# Minibinder variants against an Activator of Hsp90 ATPase homologue

The target was Activator of Hsp90 ATPase homologue 1/2-like C-terminal domain-containing protein.

Target sequence: MIEKTEILNDRLFGVDPATLFDAFADPAKLAAWWGPDGFTNEIHEFDLKPGGRWVILMRTEEGAEFLNHSTFQEVVAPERIVFLHHDPIHVFTLEMDFQPENGGTRLSWRMLMEPNEENIQFKQFIAYANEQNFDRLERVLGLSMASSG

Starting binder: GKKTREEQIKEIYEKYREKIRKLHEEGKREEIKKALKEFLEEVEERIPPEKTPEGYVVMDFYYKLVREFLQ

Predicted complex (target, then binder):
């Protein structure tokens, strides 16, 4: 049942789990890459522990603003972060797992949304936005093999 | 001229807003729901998801239509 509103993204990053985890755990680093292309952000609150608040303002180039309110549910350094996004737009849980693989880290994102027809239709847009977020993470870590042309 | 993806999404939104407005005046609530699905399908067809980093903008436009015409 949950499968219909489950969005899965994963990627192998060429850094160890502690290094990758730190890109999430240090708010200055997180602010440099969090969000898909075309978004900037401002972190207002960031208490990385179970029950801690995360409040981050997301902005588009045309000035649309989304003040995201989340609560961390699980934090197990360097292997797992889970948060519940309360608003705006839709409620979801994002489970993030950091697993050693081939001398690097496989980051797995499992996003869980309520099973309704519009969330099913939004899955592809969100999945692509998550891939762009991974691209930004690679760039901030200096791992991107961006087209040199 | 080249239009940004956000501008292309806005053009699709305005087209469907006008269609939905007319359906709303006629009290055709189920046809409004159908037109909302068509909006998302047209965005996906013209601006495929792998090229639509503004996915949250699409969601924002979608819920604007819901708030304006289905509440």
């Amino acid at each position: 049942m949950i499968e219909k509103t489950e969005i899965l993204n994963d990627r192998l990053f060429g850094v160890d789990p502690a290094t990758l985890f730190d890109a999430f755990a240090d708010p200055a680093k997180l602010a440099a890459w969090w969000g898909p292309d075309g978004f900037t952000n401002e972190i207002h609150e960031f208490d990385l522990k179970p029950g801690g608040r995360w409040v981050i303002l997301m902005r588009t180039e045309e000035g649309a603003e989304f003040l995201n309110h989340s609560t961390f549910q699980e934090v197990v350094a360097p292997e797992r972060i889970v948060f519940l996004h309360h608003d705006p737009i839709h409620v979801f849980t994002l489970e993030m797992d950091f697993q050693p693989e081939n001398g690097g880290t496989r980051l797995s994102w499992r996003m869980l949304m309520e099973p309704n027809e519009e969330n099913i239709q939004f899955k592809q847009f969100i999945a692509y936005a998550n891939e762009q977020n991974f691209d930004r993470l690679e760039r901030v870590l200096g791992l991107s093999m961006a087209s040199s042309g | 001229g080249k239009k940004t993806r956000e501008e292309q999404i806005k053009e699709i939104y305005e087209k469907y807003r006008e269609k939905i407005r007319k359906l709303h005046e006629e009290g055709k609530r189920e046809e409004i729901k159908k037109a909302l699905k068509e909006f998302l399908e047209e965005v996906e067809e013209r601006i495929p998801p792998e090229k639509t980093p503004e996915g949250y903008v699409v969601m924002d436009f979608y819920y604007k239509l819901v708030r304006e015409f289905l509440q």

All structures and outcomes here came from prediction, and no affinity was measured.

## E50->I + M59->T

Binder E50 lay in a loop and M59 in helix 3, their contacts unknown because the starting baseline could not be placed reliably on the target. The variant was a predicted loss. It had no dependable pose either, leaving the cause open.

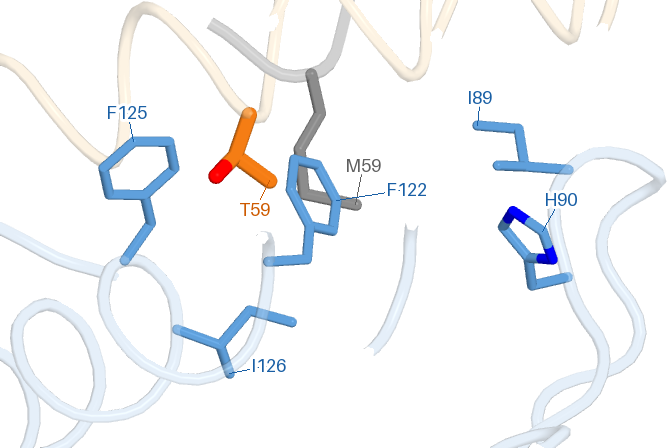
M59->T near target I89, H90, F122, F125 and I126, with the old side chain gray, the new orange and target residues blue. Here and below, any dashes link polar atoms that lie close in one sampled model; the text follows the consensus of the predictions, so the two can differ.

## P49->N + Y62->F

Binder loop residue P49 became asparagine and Y62 in helix 3 shed its hydroxyl; neither had known contacts. Computed binding went down. Placement remained too uncertain to show why.

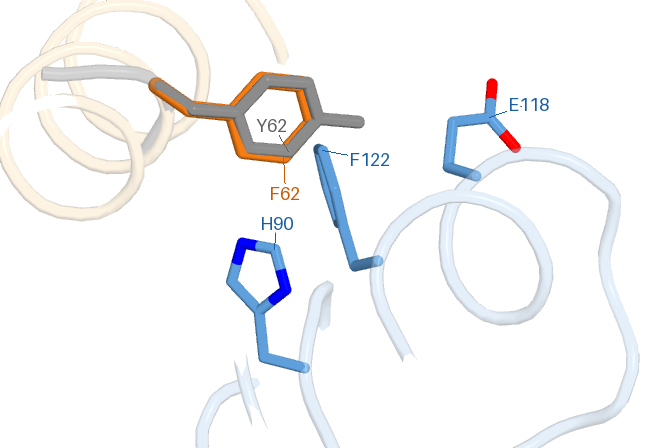
Y62->F near target H90, E118 and F122, with the old binder overlaid on the new pose.

## E6->N + P49->V

Binder E6 in helix 1 became neutral and P49 became valine, again without known contacts. The pair was predicted to be tolerated, changing little. The pose stayed unresolved, and the start remained the baseline.

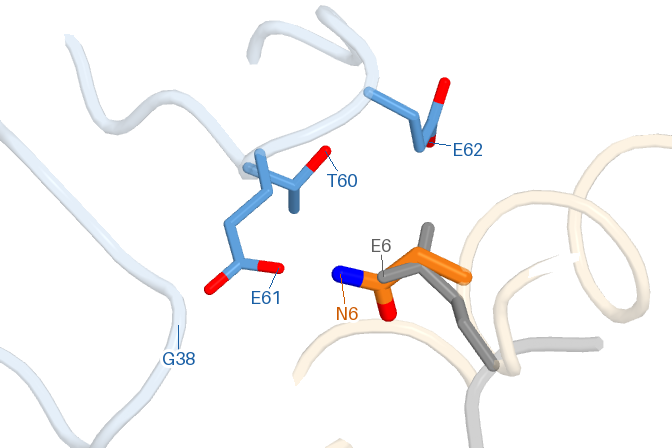
E6->N near target G38, T60, E61 and E62.

## Y56->I + Y63->F

Two tyrosines in binder helix 3, their partners unknown, became nonpolar residues. A large predicted gain made this the baseline. The binder now had a defined pose, with I56 against target F39, F66 and F125, and F63 against target I89, H90, E118, N119 and F122. Easier burial without the hydroxyls may have helped here, though neither edit was isolated.

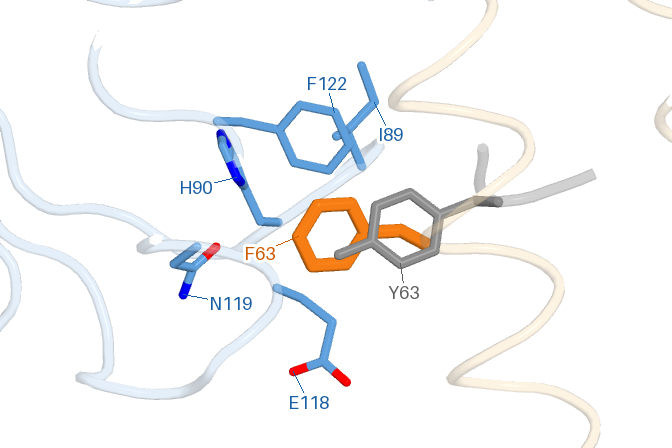
Y63->F near target I89, H90, E118, N119 and F122.

## I20->M + I56->Y

Binder I20 in helix 1 had no lasting target contact, while I56 touched target F39, F66 and F125. The edits were computed to be favorable and entered the baseline. M20 stayed off the interface, Y56 met target F39, F125 and A129, and binder E6 gained a hydrogen bond to the target A64 backbone. The ring may suit this aromatic patch, or M20 may have adjusted the binder's internal packing.

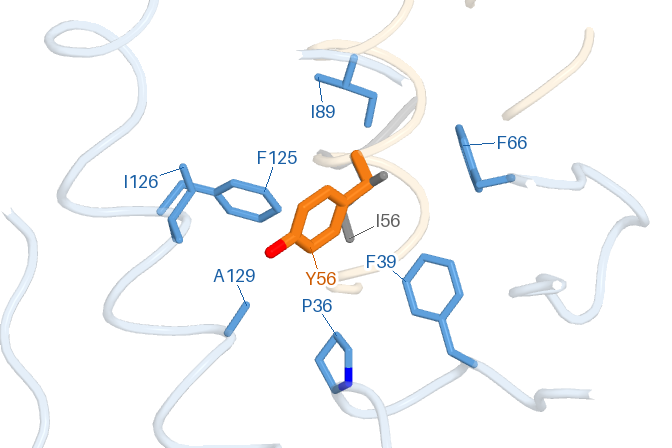
I56->Y near target P36, F39, F66, I89, F125, I126 and A129.

## T52->H + G55->D

In binder helix 3, T52 touched target P36 and F125 and hydrogen-bonded to Q132, while G55 grazed target F125. Computed binding fell sharply, and no reliable pose remained. Histidine may have crowded the site, or aspartate may have forced a charge against the target's ring.

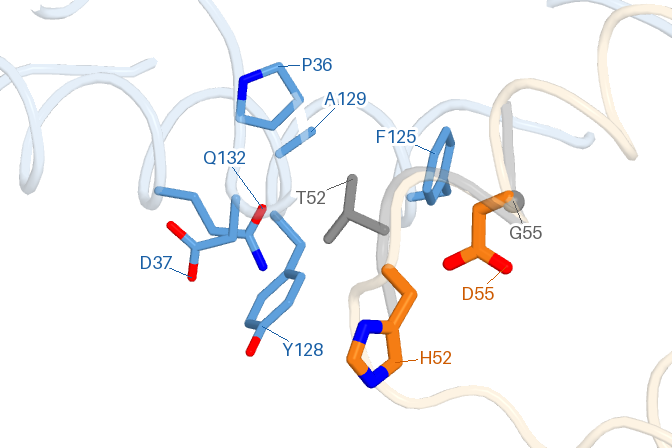
T52->H + G55->D near target P36, D37, F125, Y128, A129 and Q132.

## Y56->I + V66->F

Binder Y56 rested on target F39, F125 and A129, and V66, late in helix 3, on target E118. By the model, the variant was far less likely to bind. Its placement was uncertain. Because I56 had been accommodated earlier, the bulky F66 was the likelier cause.

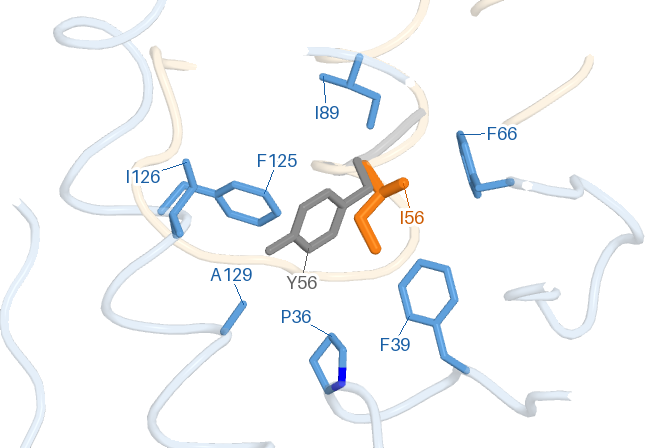
Y56->I overlaid on the baseline pose, near target F39, F66, F125 and A129.

## E6->T + F63->K

Binder E6 hydrogen-bonded with target T60, E62 and A64; binder F63 sat among target I89, H90, E118, N119 and F122. The pair was predicted to be severely damaging and left no defined pose. Threonine may have been too short for those bonds, and lysine costly to bury.

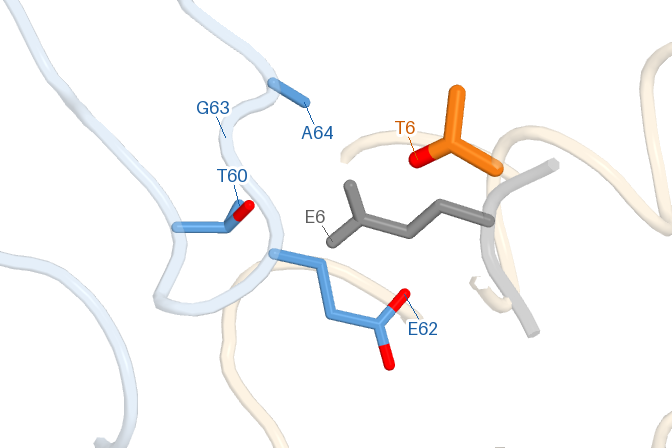
E6->T overlaid on the baseline pose, near target T60, E62, G63 and A64.

## F63->K + R67->M

Binder F63 occupied the pocket by target H90 and F122, and R67, a turn later, hydrogen-bonded to the target I89 backbone. A large predicted loss followed, without a trustworthy pose. Lysine was again suspect, although methionine also removed arginine's hydrogen-bond donors.

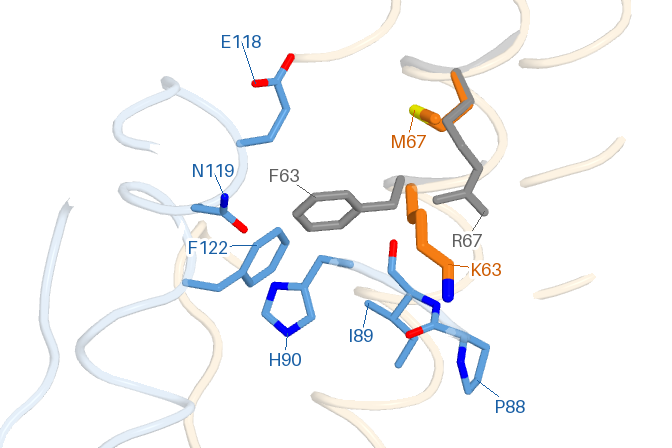
F63->K + R67->M overlaid on the baseline pose, near target I89, H90, E118, N119 and F122.

## P53->I + V66->R

Binder P53, early in helix 3, touched target G38, F39 and T60, and V66 touched target E118. The variant was computed to be strongly unfavorable. I53 kept those partners and R66 formed a salt bridge with target E118, but binder E6, L40 and F63 lost contacts with target A64, Q121 and N119, respectively. Binder Y56 reached target P36. The larger side chains perhaps shifted the binder at a cost the salt bridge could not repay.

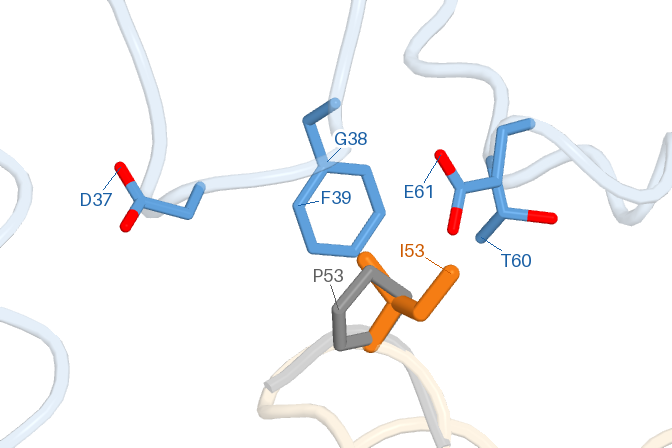
P53->I near target D37, G38, F39, T60 and E61.

## T52->L + E54->N

Binder T52 contacted target P36, F125 and Q132, while E54 lay near the like charge of target E62. Computed binding declined. L52 only brushed target F125, N54 only brushed target E62, and binder T4 lost its hydrogen bond to E62. Losing threonine's packing and its bond to target Q132 probably outweighed any relief of repulsion.

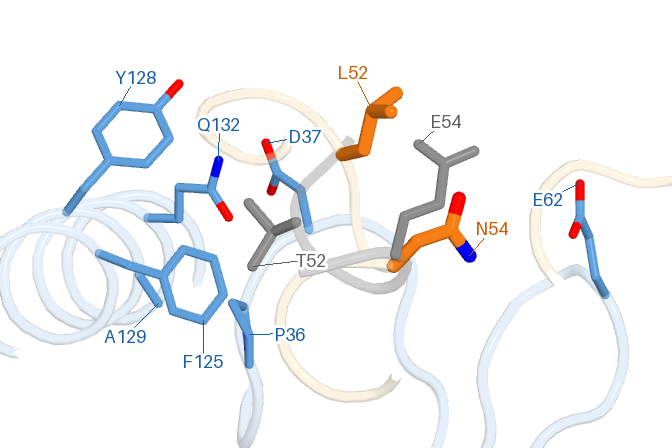
T52->L + E54->N near target P36, E62, F125 and Q132.

## E6->R + Y62->K

Binder E6 bonded with target T60, E62 and A64, and binder Y62 lay against target E118 and F122. The predicted loss was large, and the pose became uncertain. Positive charges near acidic target residues apparently could not replace specific hydrogen bonds or ring packing.

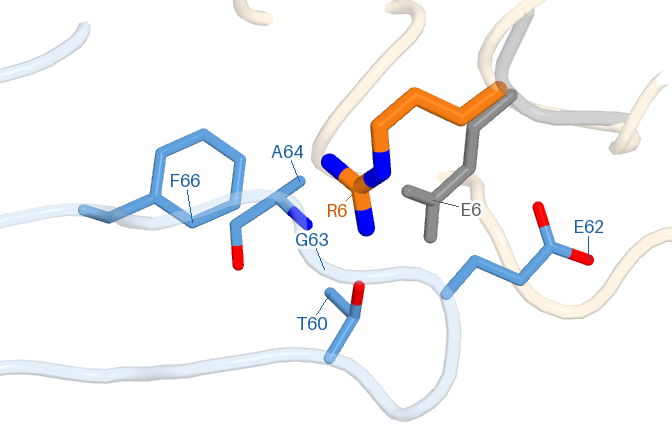
E6->R overlaid on the baseline pose, near target T60, E62, G63, A64 and F66.

## L40->Y + D60->I

Binder L40 in helix 2 touched target Q121, and D60 in helix 3 touched target F66 and I89. The edits were predicted to be damaging. Y40 met target F122 instead, and I60 kept aspartate's partners, but binder M59 parted from target I89 and F125. Added bulk may have displaced the methionine.

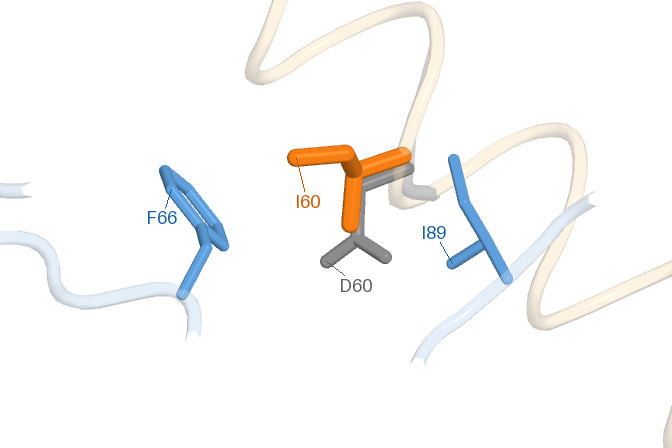
D60->I near target F66 and I89.

## D60->V + F63->L

Binder D60 lay against target F66 and I89, and F63 filled the neighboring pocket. Computed binding dropped steeply, leaving no credible pose. Leucine may have filled the pocket less well than a flat ring, although valine could also have contributed.

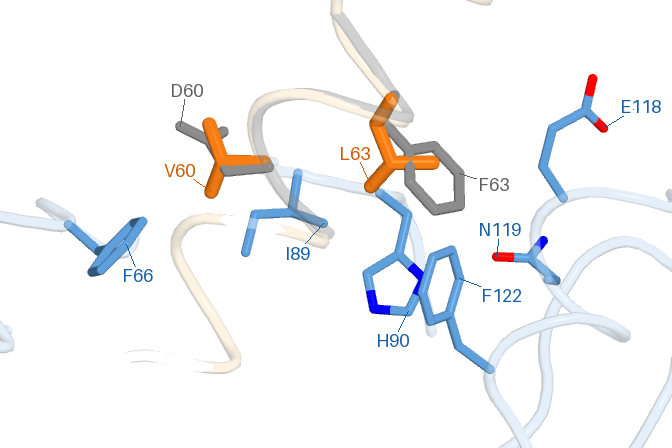
D60->V + F63->L overlaid on the baseline pose, near target F66, I89, H90 and F122.

## Y56->Q + F63->W

Binder Y56 covered target F39, F125 and A129, while F63 sat by target H90 and F122. The model made this variant much less likely to bind and could not place it reliably. Glutamine may have been too polar for its patch, or tryptophan too large for its pocket.

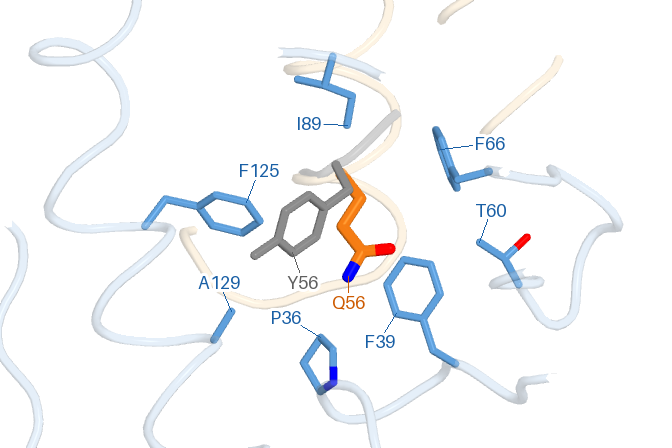
Y56->Q overlaid on the baseline pose, near target P36, F39, F66, F125 and A129.

## R5->Q + F63->Y

Binder R5 in helix 1 grazed target E62, and F63 touched target I89, H90, E118, N119 and F122. The result was a large predicted loss. Q5 still grazed target E62, Y63 hydrogen-bonded to the side chain and backbone of target N119, and binder L40 left target Q121. These contacts did not explain so large a drop.

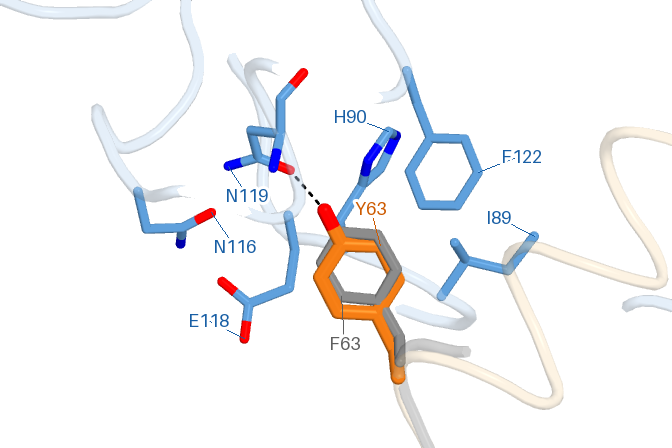
F63->Y near target I89, H90, N116, E118, N119 and F122.

## P53->A + F63->Y

Binder P53 rested on target G38, F39 and T60, and F63 occupied the pocket by target N119. This pair was predicted to be advantageous and became the baseline. A53 kept proline's partners, and both it and binder T52 formed backbone hydrogen bonds with the target D37 backbone. Y63 bonded to target N119 and the backbones of E118 and N119, while binder Y56 and V57 reached target P36 and F66, respectively.

Unlike proline, alanine has a backbone NH to donate, and its small size may have let the helix settle closer. Since F63->Y had fared poorly alongside R5->Q, the accompanying edit evidently mattered.

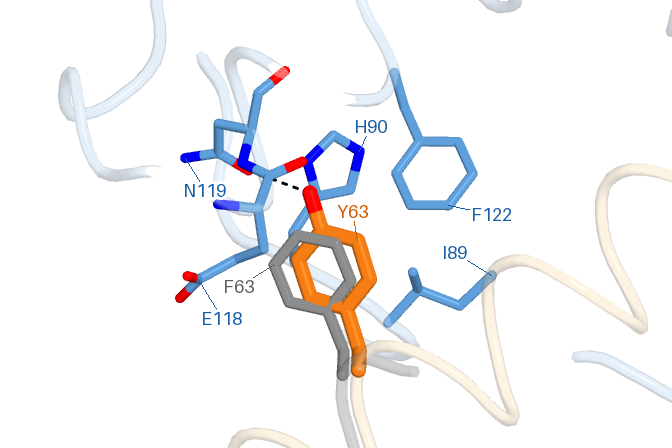
F63->Y near target I89, H90, E118, N119 and F122.

## E6->H + M59->F

Binder E6 bonded with target T60, E62 and A64, and M59 nestled among target I89, H90, F122, F125 and I126. The variant was computed to be highly unfavorable, with no settled pose. A rigid ring may not have fitted where flexible methionine did, and histidine may have disrupted the hydrogen bonds.

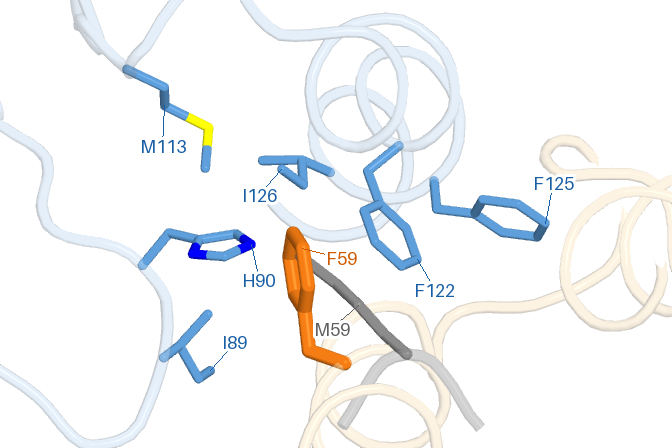
M59->F near target I89, H90, M113, F122, F125 and I126.

## K51->E + V66->L

Binder loop residue K51 touched target G38 and formed a salt bridge with target E61; V66 touched target E118. Computed binding went down. L66 kept its partner, but E51 made no lasting contact. Binder T52 and A53 lost their bonds to target D37, though T52 gained packing against target Q132. Charge reversal probably loosened this end of the helix.

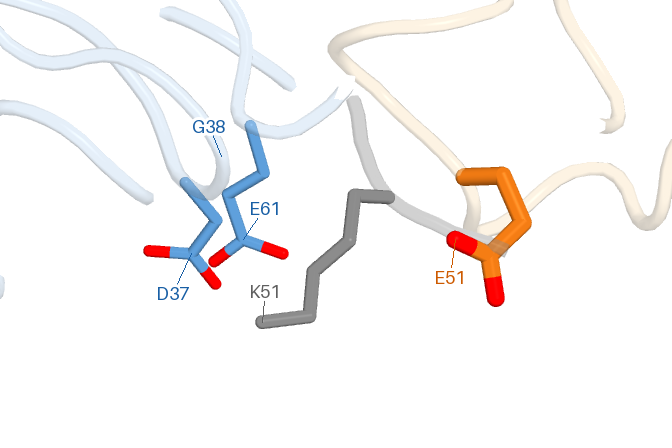
K51->E near target D37, G38 and E61.

## Final design and what the predictions favor

The best design was the P53->A + F63->Y variant: GKKTREEQIKEIYEKYREKMRKLHEEGKREEIKKALKEFLEEVEERIPPEKTAEGYVVMDFYYKLVREFLQ

With both tyrosines restored, it differed from the start only by I20->M + P53->A, yet showed a large predicted gain and a confidently modelled interface.

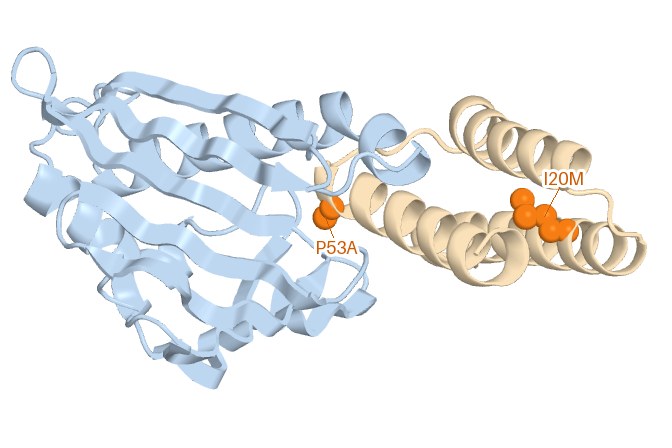
The final complex, with the target pale blue, the binder pale orange and side chains differing from the start as orange spheres.

The predictions favored an interface carried by binder helix 3. Its center used an aromatic Y56 against target F39 and F125, a flexible M59 among target I89, F122 and I126, and the Y62 ring on target F122. The pocket by target H90 and N119 accepted phenylalanine at binder position 63, or tyrosine when A53 accompanied it.

Around that center, the predictions favored small residues near the start of the helix: T52 bonding to target Q132, A53 bonding to the target D37 backbone, and G55 beside target F125. Binder K51 paired with target E61, E6 bonded with target T60 and A64, and R67 reached the target I89 backbone.

The predictions disfavored added bulk at binder positions 40, 52, 53, 55, 59 and 66, lysine, leucine or tryptophan at 63, branched nonpolar residues at 60, and charge reversal at 6 or 51. Because edits came in pairs, each of these preferences remained an inference.